Q: How does a nanobody grip a surface where charged and greasy side chains lie side by side? That is the problem posed by this bacterial Arm DNA-binding domain-containing protein, whose strands present arginine, lysine and leucine close together.

The target sequence is: MPKRTVPLTDIQVRNIKPQQKEIKLFDGGGLFLLVTPAGGKLWRLKYRFDGKDKKLSFGAYPEISLLAARQKRDEARA

The starting nanobody is: QVQLQESGGGLVQAGGSLRLSCAASGRTDDLDVVGWFRQAPGKEREFVAAIEWNGDRTYDADSVKGRFAISRDNAKNTVYLQMNSLKPEDTAVYYCAADGDPEGPRNLKYYAYWGQGTQVTVSS

Structure prediction before any mutation:
């Protein structure tokens, strides 16, 4: 059970390669990068609502940078 | 983690019908978009149809418009693809995909989970 998430680096995001199963890389505050089996890299924000897992989509890397994704996370949490 | 199991494939004559099922299990609270893709021998996997998991919006490829209908039964965690007026060119392995993105429901890169596929063969 993690108590805090180590933030991502630009290098991690750029270099992560797809696998047969989806990969989620968490940056903290509910923000993660989803790496899909077909090679998409999508920014999402995880949260819970009414006892269910929900998420917001912030767009795809590299069009949306790590910095930009963090800004979207912070705005959504405010 | 989400697992997807397709069923309902088989051999059918041209002009016939089949209904494919995609049963989802695991963490199915919000699969966002669930879609069907297909891959014919020697061709790339292509979009067929998709449906929002918690909404009413559906999407379909021009090549199947008016012939295929996608639907959902969330009580059974299942998405269906009704395929009517089948043609030999519809022959392919059909794959269910889930946790897609409503901003790109046709983009196979945006789907997190995939089933193993079910064969549909349409004979002349």
């Amino acid at each position: 059970m993690p108590k805090r998430t180590v933030p991502l680096t630009d290098i991690q995001v750029r270099n992560i390669k797809p696998q047969q199963k989806e990969i989620k890389l968490f940056d903290g505050g509910g923000l993660f990068l989803l790496v899909t089996p077909a090679g998409g890299k999508l920014w999402r924000l995880k949260y819970r609502f009414d006892g269910k897992d929900k998420k917001l989509s912030f767009g795809a890397y590299p069009e949306i940078s790590l910095l930009a994704a963090r800004q979207k996370r912070d705005e959504a949490r405010a | 983690q989400v697992q997807l199991q397709e069923s309902g494939g088989g051999l059918v004559q041209a002009g016939g019908s089949l209904r494919l099922s995609c049963a989802a299990s695991g963490r199915t609270d919000d699969l966002d978009v669930v879609g069907w893709f297909r891959q014919a021998p020697g061709k790339e996997r292509e979009f067929v149809a998709a449906i929002e998991w918690n909404g009413d919006r559906t999407y379909d490829a021009d090549s199947v418009k008016g012939r295929f209908a996608i639907s959902r039964d969330n009580a059974k965690n299942t998405v269906y693809l009704q395929m009517n007026s089948l043609k030999p060119e519809d022959t392919a392995v059909y794959y269910c995909a889930a946790d897609g993105d409503p901003e790109g429901p046709r983009n196979l890169k945006y789907y997190a989970y995939w089933g193993q596929g079910t064969q549909v063969t349409v004979s002349s």

A: It has to pair charges and cover nonpolar patches without burying an unpartnered polar group. Every structure and outcome here comes from computation, with nothing measured in an assay. Numbering runs sequentially along each chain, without an antibody scheme, and each mutant is built on and compared with the best design so far, the incumbent.

Q: In the binder's CDR3, Tyr111 only grazes the target's Thr36 and Pro37. What does tyrosine 111 to threonine do?

A: It is predicted to diminish binding greatly. The mutant cannot be placed reliably on the target, so perhaps the tyrosine supports the shape of its own loop.

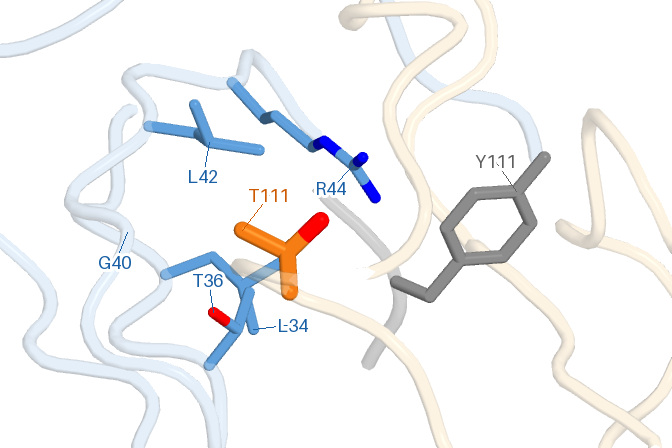
Tyrosine 111 to threonine is laid onto the earlier pose, with the old side chain gray, the new one orange, and target residues Leu34, Thr36, Gly40, Leu42 and Arg44 blue. Only one of the repeated predictions is pictured each time, with dashes for its possible hydrogen bonds; the text goes by what most predictions agree on, which may be fewer bonds.

Q: Its neighbour Tyr110 rests against the target's Leu42. What about tyrosine 110 to serine?

A: Predicted binding is about the same, and the incumbent stays. Serine merely brushes the target's Thr36, Leu42 and Arg44, suggesting that the ring is dispensable.

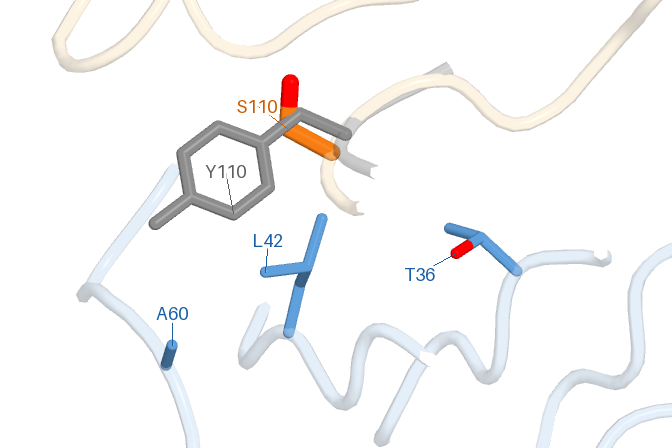
Tyrosine 110 to serine is shown with target Thr36, Leu42 and Ala60.

Q: And tyrosine 110 to methionine, at that same leucine contact?

A: The modelled interface deteriorates. Methionine still meets the target's Leu42, and binder Leu108 gains contact with target Ala38, so the contacts do not explain the decline.

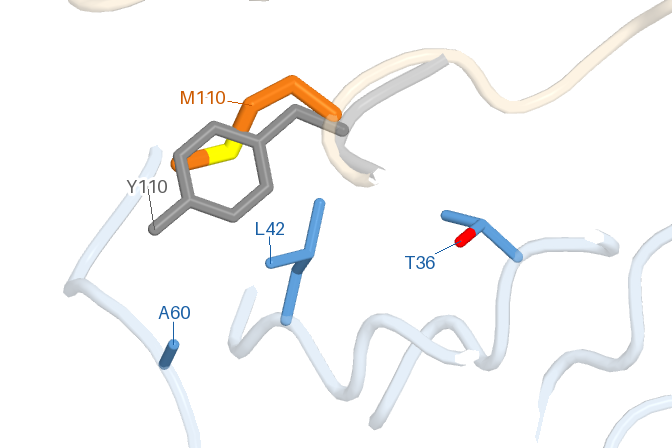
Tyrosine 110 to methionine is shown with target Thr36, Leu42 and Ala60.

Q: How does tyrosine 110 to phenylalanine fare there?

A: This mutant is less likely to bind, by the model, although its ring lies against the target's Leu42 and Ala60. Tyrosine and serine share a hydroxyl that methionine and phenylalanine lack, so some polarity may suit this position.

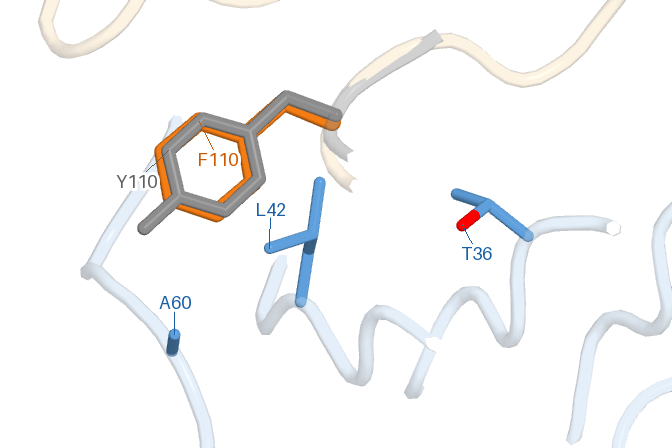
Tyrosine 110 to phenylalanine is shown with target Thr36, Leu42 and Ala60.

Q: Asp99 in CDR3 forms salt bridges with the target's Arg44 and Lys55, and its backbone hydrogen-bonds to that arginine. What follows from aspartate 99 to glutamate?

A: The modelled interface deteriorates sharply, leaving no dependable pose. The charge is unchanged, so the extra methylene probably misplaces the carboxylate.

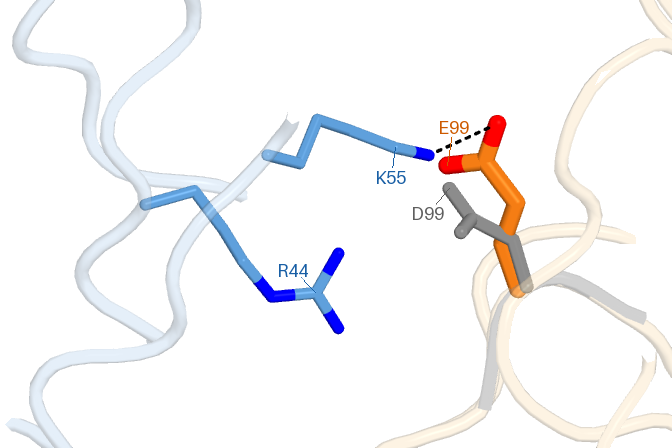
Aspartate 99 to glutamate appears beside target Arg44 and Lys55.

Q: Back at the light contact with target Thr36 and Pro37, what about tyrosine 111 to tryptophan?

A: Binding is far less likely, by the model, and no clear placement emerges. An aromatic ring alone seems insufficient; tyrosine's particular shape may matter.

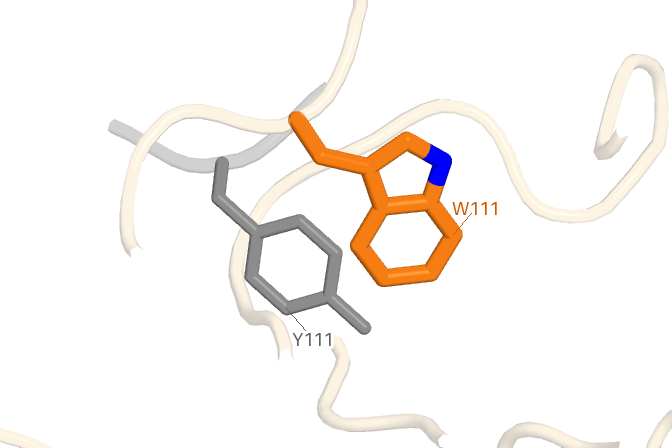
Tyrosine 111 to tryptophan is shown with no target residue near enough to draw.

Q: Asp101 in CDR3 hydrogen-bonds to the target's Ser57. What does aspartate 101 to leucine do?

A: It is predicted to boost binding, and this mutant becomes the incumbent. Leucine gives up the hydrogen bond and settles against the target's Leu42. Covering that greasy side chain plausibly pays better than drawing a carboxylate out of water.

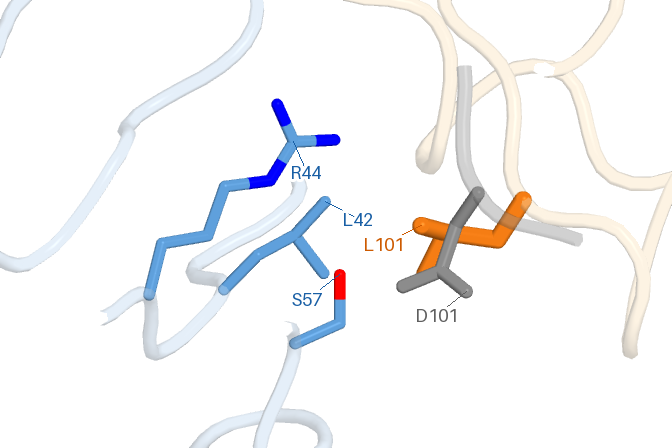
Aspartate 101 to leucine appears with target Leu42, Arg44 and Ser57.

Q: In CDR1, Asp32 just reaches the target's Lys55. What about aspartate 32 to phenylalanine?

A: The modelled interface improves, so Phe32 joins Leu101 in the incumbent. The ring lies across the target's Arg44, Lys55, Leu56 and Ser57, probably exploiting the hydrocarbon stems of the basic residues. Binder Leu101 also reaches target Gly59, and binder Lys109 gains packing and a backbone hydrogen bond with target Gly40. Binder Asp30 loses its salt bridge and backbone hydrogen bond to target Lys55.

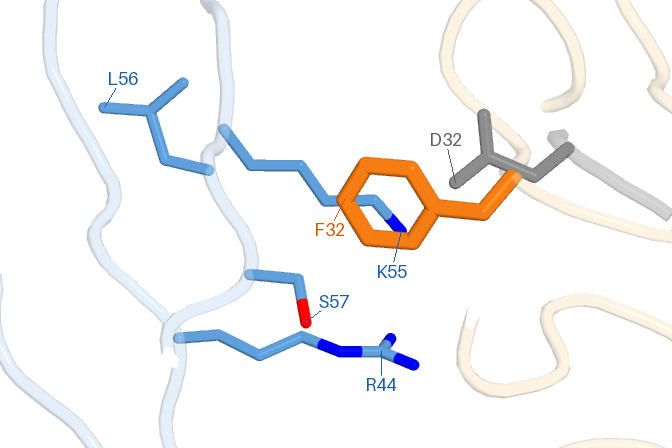
Aspartate 32 to phenylalanine appears with target Arg44, Lys55, Leu56 and Ser57.

Q: Gly100 in CDR3 skims the target's Arg44. How does glycine 100 to tyrosine fare?

A: Predicted binding diminishes steeply. Tyrosine finds no lasting partner, binder Phe32 leaves target Arg44, and binder Arg27 loses its salt bridge to target Asp53. Binder Leu101 now meets target Arg44 and Lys55, suggesting that the bulk rearranges the loop.

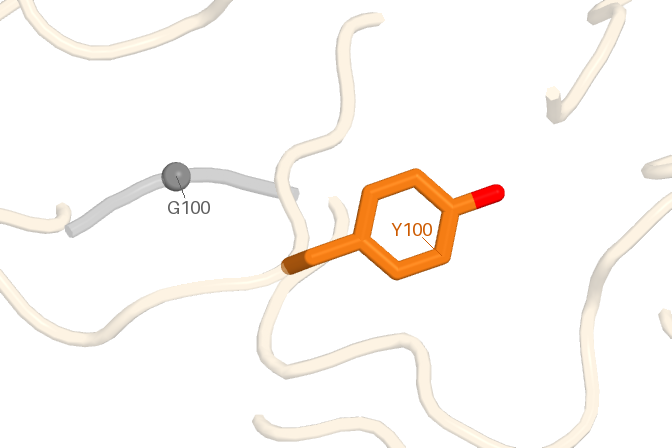
Glycine 100 to tyrosine is shown with the old binder laid onto the new pose and no target residue within drawing range.

Q: Ala112 in CDR3 sits lightly against the target's Glu22, Leu34, Thr36 and Pro37. What about alanine 112 to histidine?

A: By the model, the mutant is less likely to bind. Histidine contacts target Leu34 and hydrogen-bonds to target Glu22, while binder Tyr113 loses its contact with that glutamate. Accommodating the ring may cost more than the bond returns.

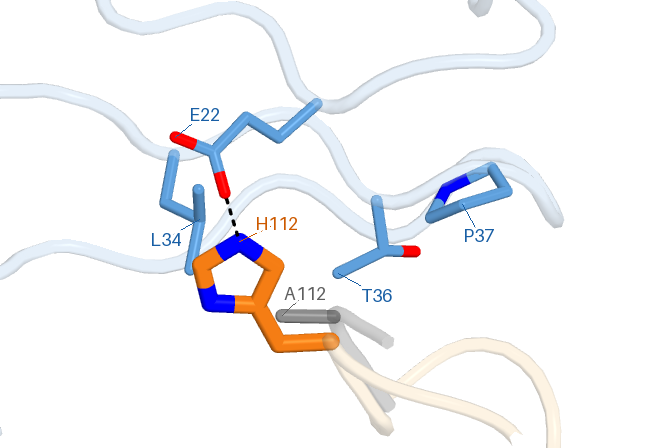
Alanine 112 to histidine appears with target Glu22, Leu34, Thr36 and Pro37.

Q: And alanine 112 to glycine, among those same neighbours?

A: The modelled interface deteriorates. The faint contacts persist, though binder Asp30 no longer leans on target Lys55. Alanine's methyl may fill a small space or steady the backbone.

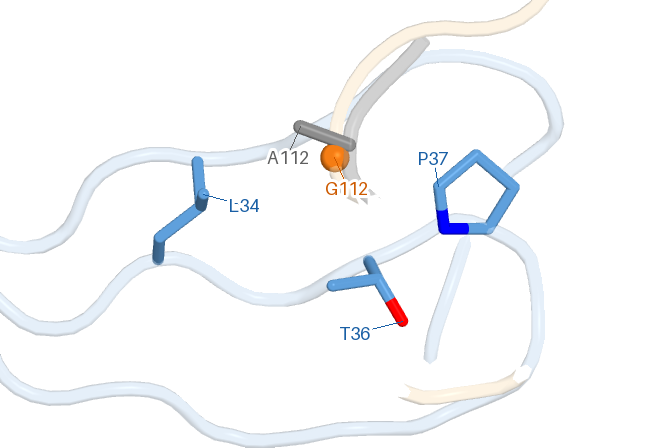
Alanine 112 to glycine appears with target Leu34, Thr36 and Pro37.

Q: Arg27 in CDR1 makes a salt bridge with the target's Asp53. What does arginine 27 to histidine do?

A: Predicted binding hardly moves, and the incumbent keeps arginine. Histidine only brushes the aspartate, and binder Phe32 and Leu101 lose some packing. A salt bridge gained between binder Asp30 and target Lys55 may compensate.

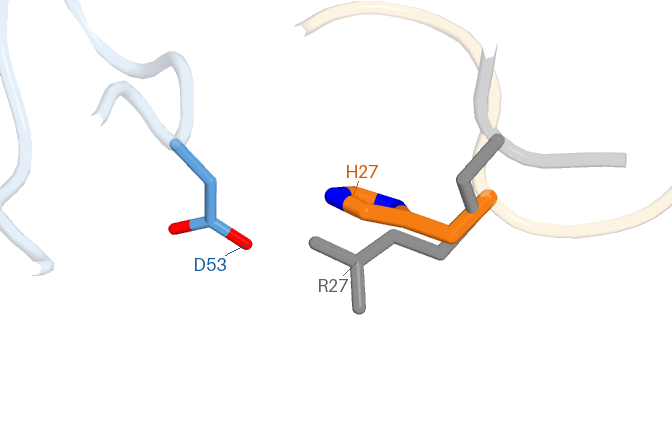
Arginine 27 to histidine appears beside target Asp53.

Q: Lys109 in CDR3 touches the target's Ala38 and Gly40, and its backbone hydrogen-bonds to target Thr36 and Gly40. What about lysine 109 to tyrosine?

A: The mutant is about as likely to bind, by the model, so lysine stays. Tyrosine keeps the target's Thr36 and Ala38 as partners and trades Gly40 for Gly39. A backbone bond needs no particular side chain, which may explain the tolerance.

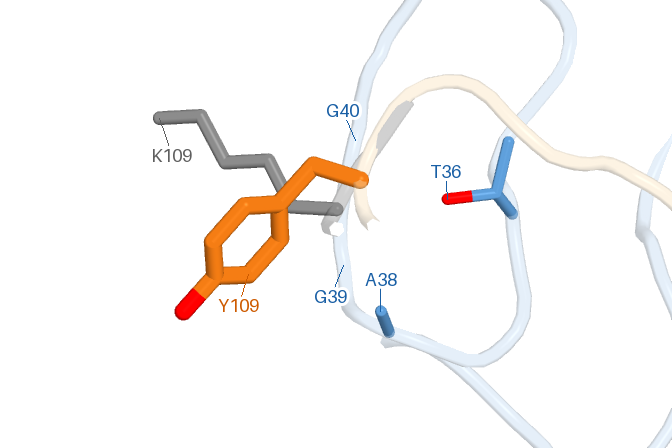
Lysine 109 to tyrosine appears with target Thr36, Ala38, Gly39 and Gly40.

Q: Binder Tyr111 still grazes target Thr36 and Pro37. What does tyrosine 111 to threonine do in the present incumbent?

A: Again it is predicted to diminish binding greatly, with no trustworthy pose. Binder Phe32 and Leu101 apparently cannot replace whatever support the tyrosine supplies.

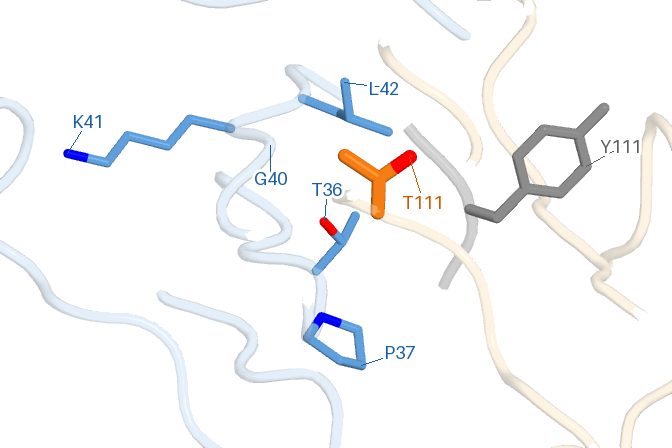
Tyrosine 111 to threonine is laid onto the earlier pose beside target Thr36, Pro37, Gly40, Lys41 and Leu42.

Q: What about aspartate 99 to serine, at the salt bridges to target Arg44 and Lys55?

A: This mutant is much less likely to bind, by the model, and its placement is uncertain. Taken with the glutamate result, this suggests that both charge and reach matter.

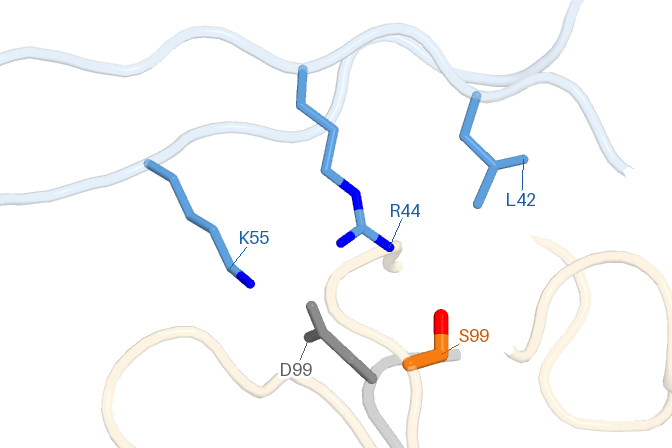
Aspartate 99 to serine is laid onto the earlier pose beside target Leu42, Arg44 and Lys55.

Q: And glycine 100 to leucine, where the binder skims target Arg44?

A: The modelled interface deteriorates severely. Leucine makes no persistent contact. Binder Glu103 gains a salt bridge to target Arg44, but binder Phe32 loses that arginine and binder Arg27 loses its bridge to target Asp53. Crowding is again a plausible cause.

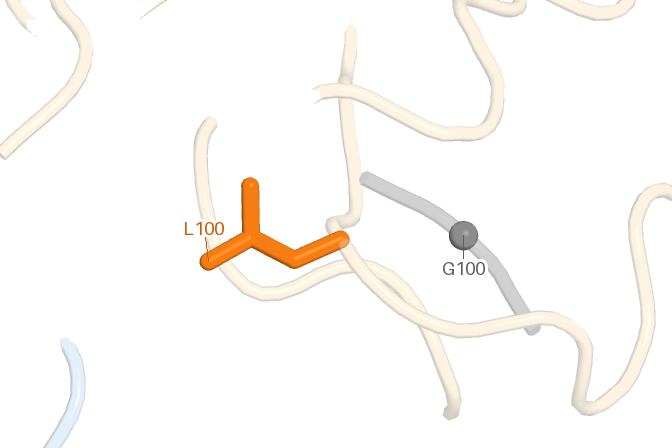
Glycine 100 to leucine is shown with the old binder laid onto the new pose and no target residue close enough to draw.

Q: How does glycine 100 to glutamine fare beside that arginine?

A: It is predicted to diminish binding by a wide margin. Glutamine hydrogen-bonds to target Lys55, but the binder shifts and its Phe32 comes off target Arg44 and Lys55. Aromatic, aliphatic and polar replacements all disturb that ring, so glycine's small size or backbone freedom seems necessary.

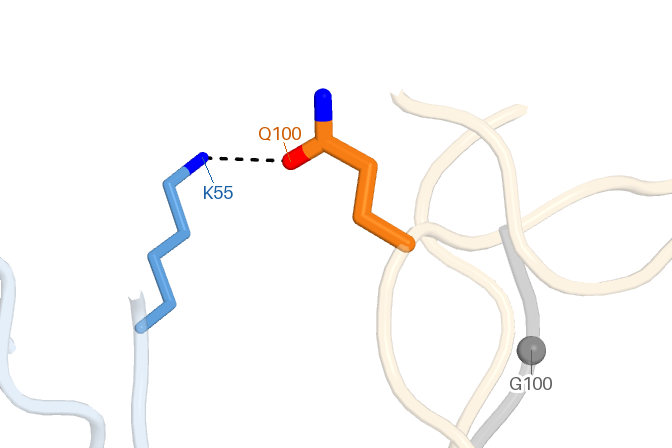
Glycine 100 to glutamine appears beside target Lys55, with the old binder laid onto the new pose.

Q: Tyr113 in CDR3 lies against the target's Glu22. What does tyrosine 113 to valine do?

A: The modelled interface improves, making this the incumbent. Valine scarcely reaches the glutamate, but the backbones of binder Asp30 and Gly100 gain hydrogen bonds to target Lys55 and Arg44, respectively. The smaller residue may let the loops seat better, even though binder Asp99 now sits near the like charge of target Glu22.

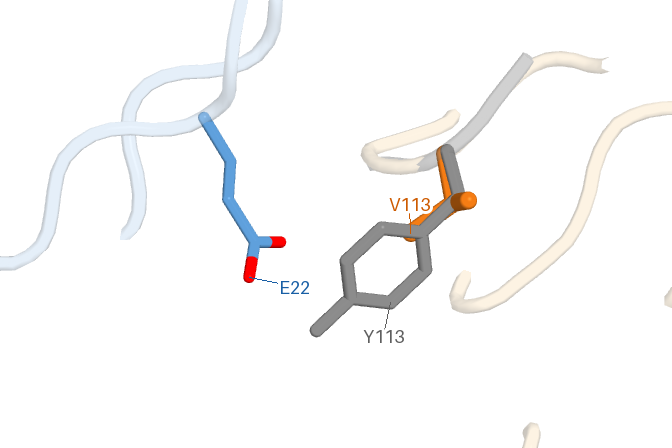
Tyrosine 113 to valine appears beside target Glu22.

Q: Which design is best overall?

A: It combines aspartate 32 to phenylalanine, aspartate 101 to leucine and tyrosine 113 to valine. By the model, it is far more likely to bind than the starting nanobody, and its interface is confidently predicted.

Its sequence is: QVQLQESGGGLVQAGGSLRLSCAASGRTDDLFVVGWFRQAPGKEREFVAAIEWNGDRTYDADSVKGRFAISRDNAKNTVYLQMNSLKPEDTAVYYCAADGLPEGPRNLKYYAVWGQGTQVTVSS

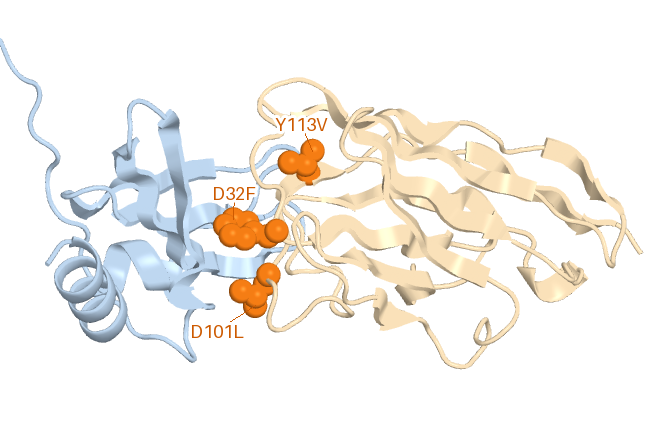
The whole final complex shows the target in pale blue and the binder in pale orange, with side chains that differ from the start as orange spheres.

Q: What does this target want from a binder?

A: The predictions favor a precise charge pairing with nonpolar packing around it. Binder Asp99 supplies a short acidic side chain for target Arg44 and Lys55. An aromatic ring at binder position 32 lies against those same residues, and leucine at 101 covers target Leu42. The backbone at binder position 109 holds target Thr36.

They also favor keeping the binder's Gly100, Tyr111 and Ala112, with valine preferred over tyrosine at 113. Positions 27 and 109 each tolerate the substitution tried, and 110 accepts tyrosine or serine. The changes to avoid are lengthening or neutralizing Asp99, adding bulk at 100, putting a wholly nonpolar side chain at 110, and replacing Tyr111 or Ala112 just because their contacts look slight.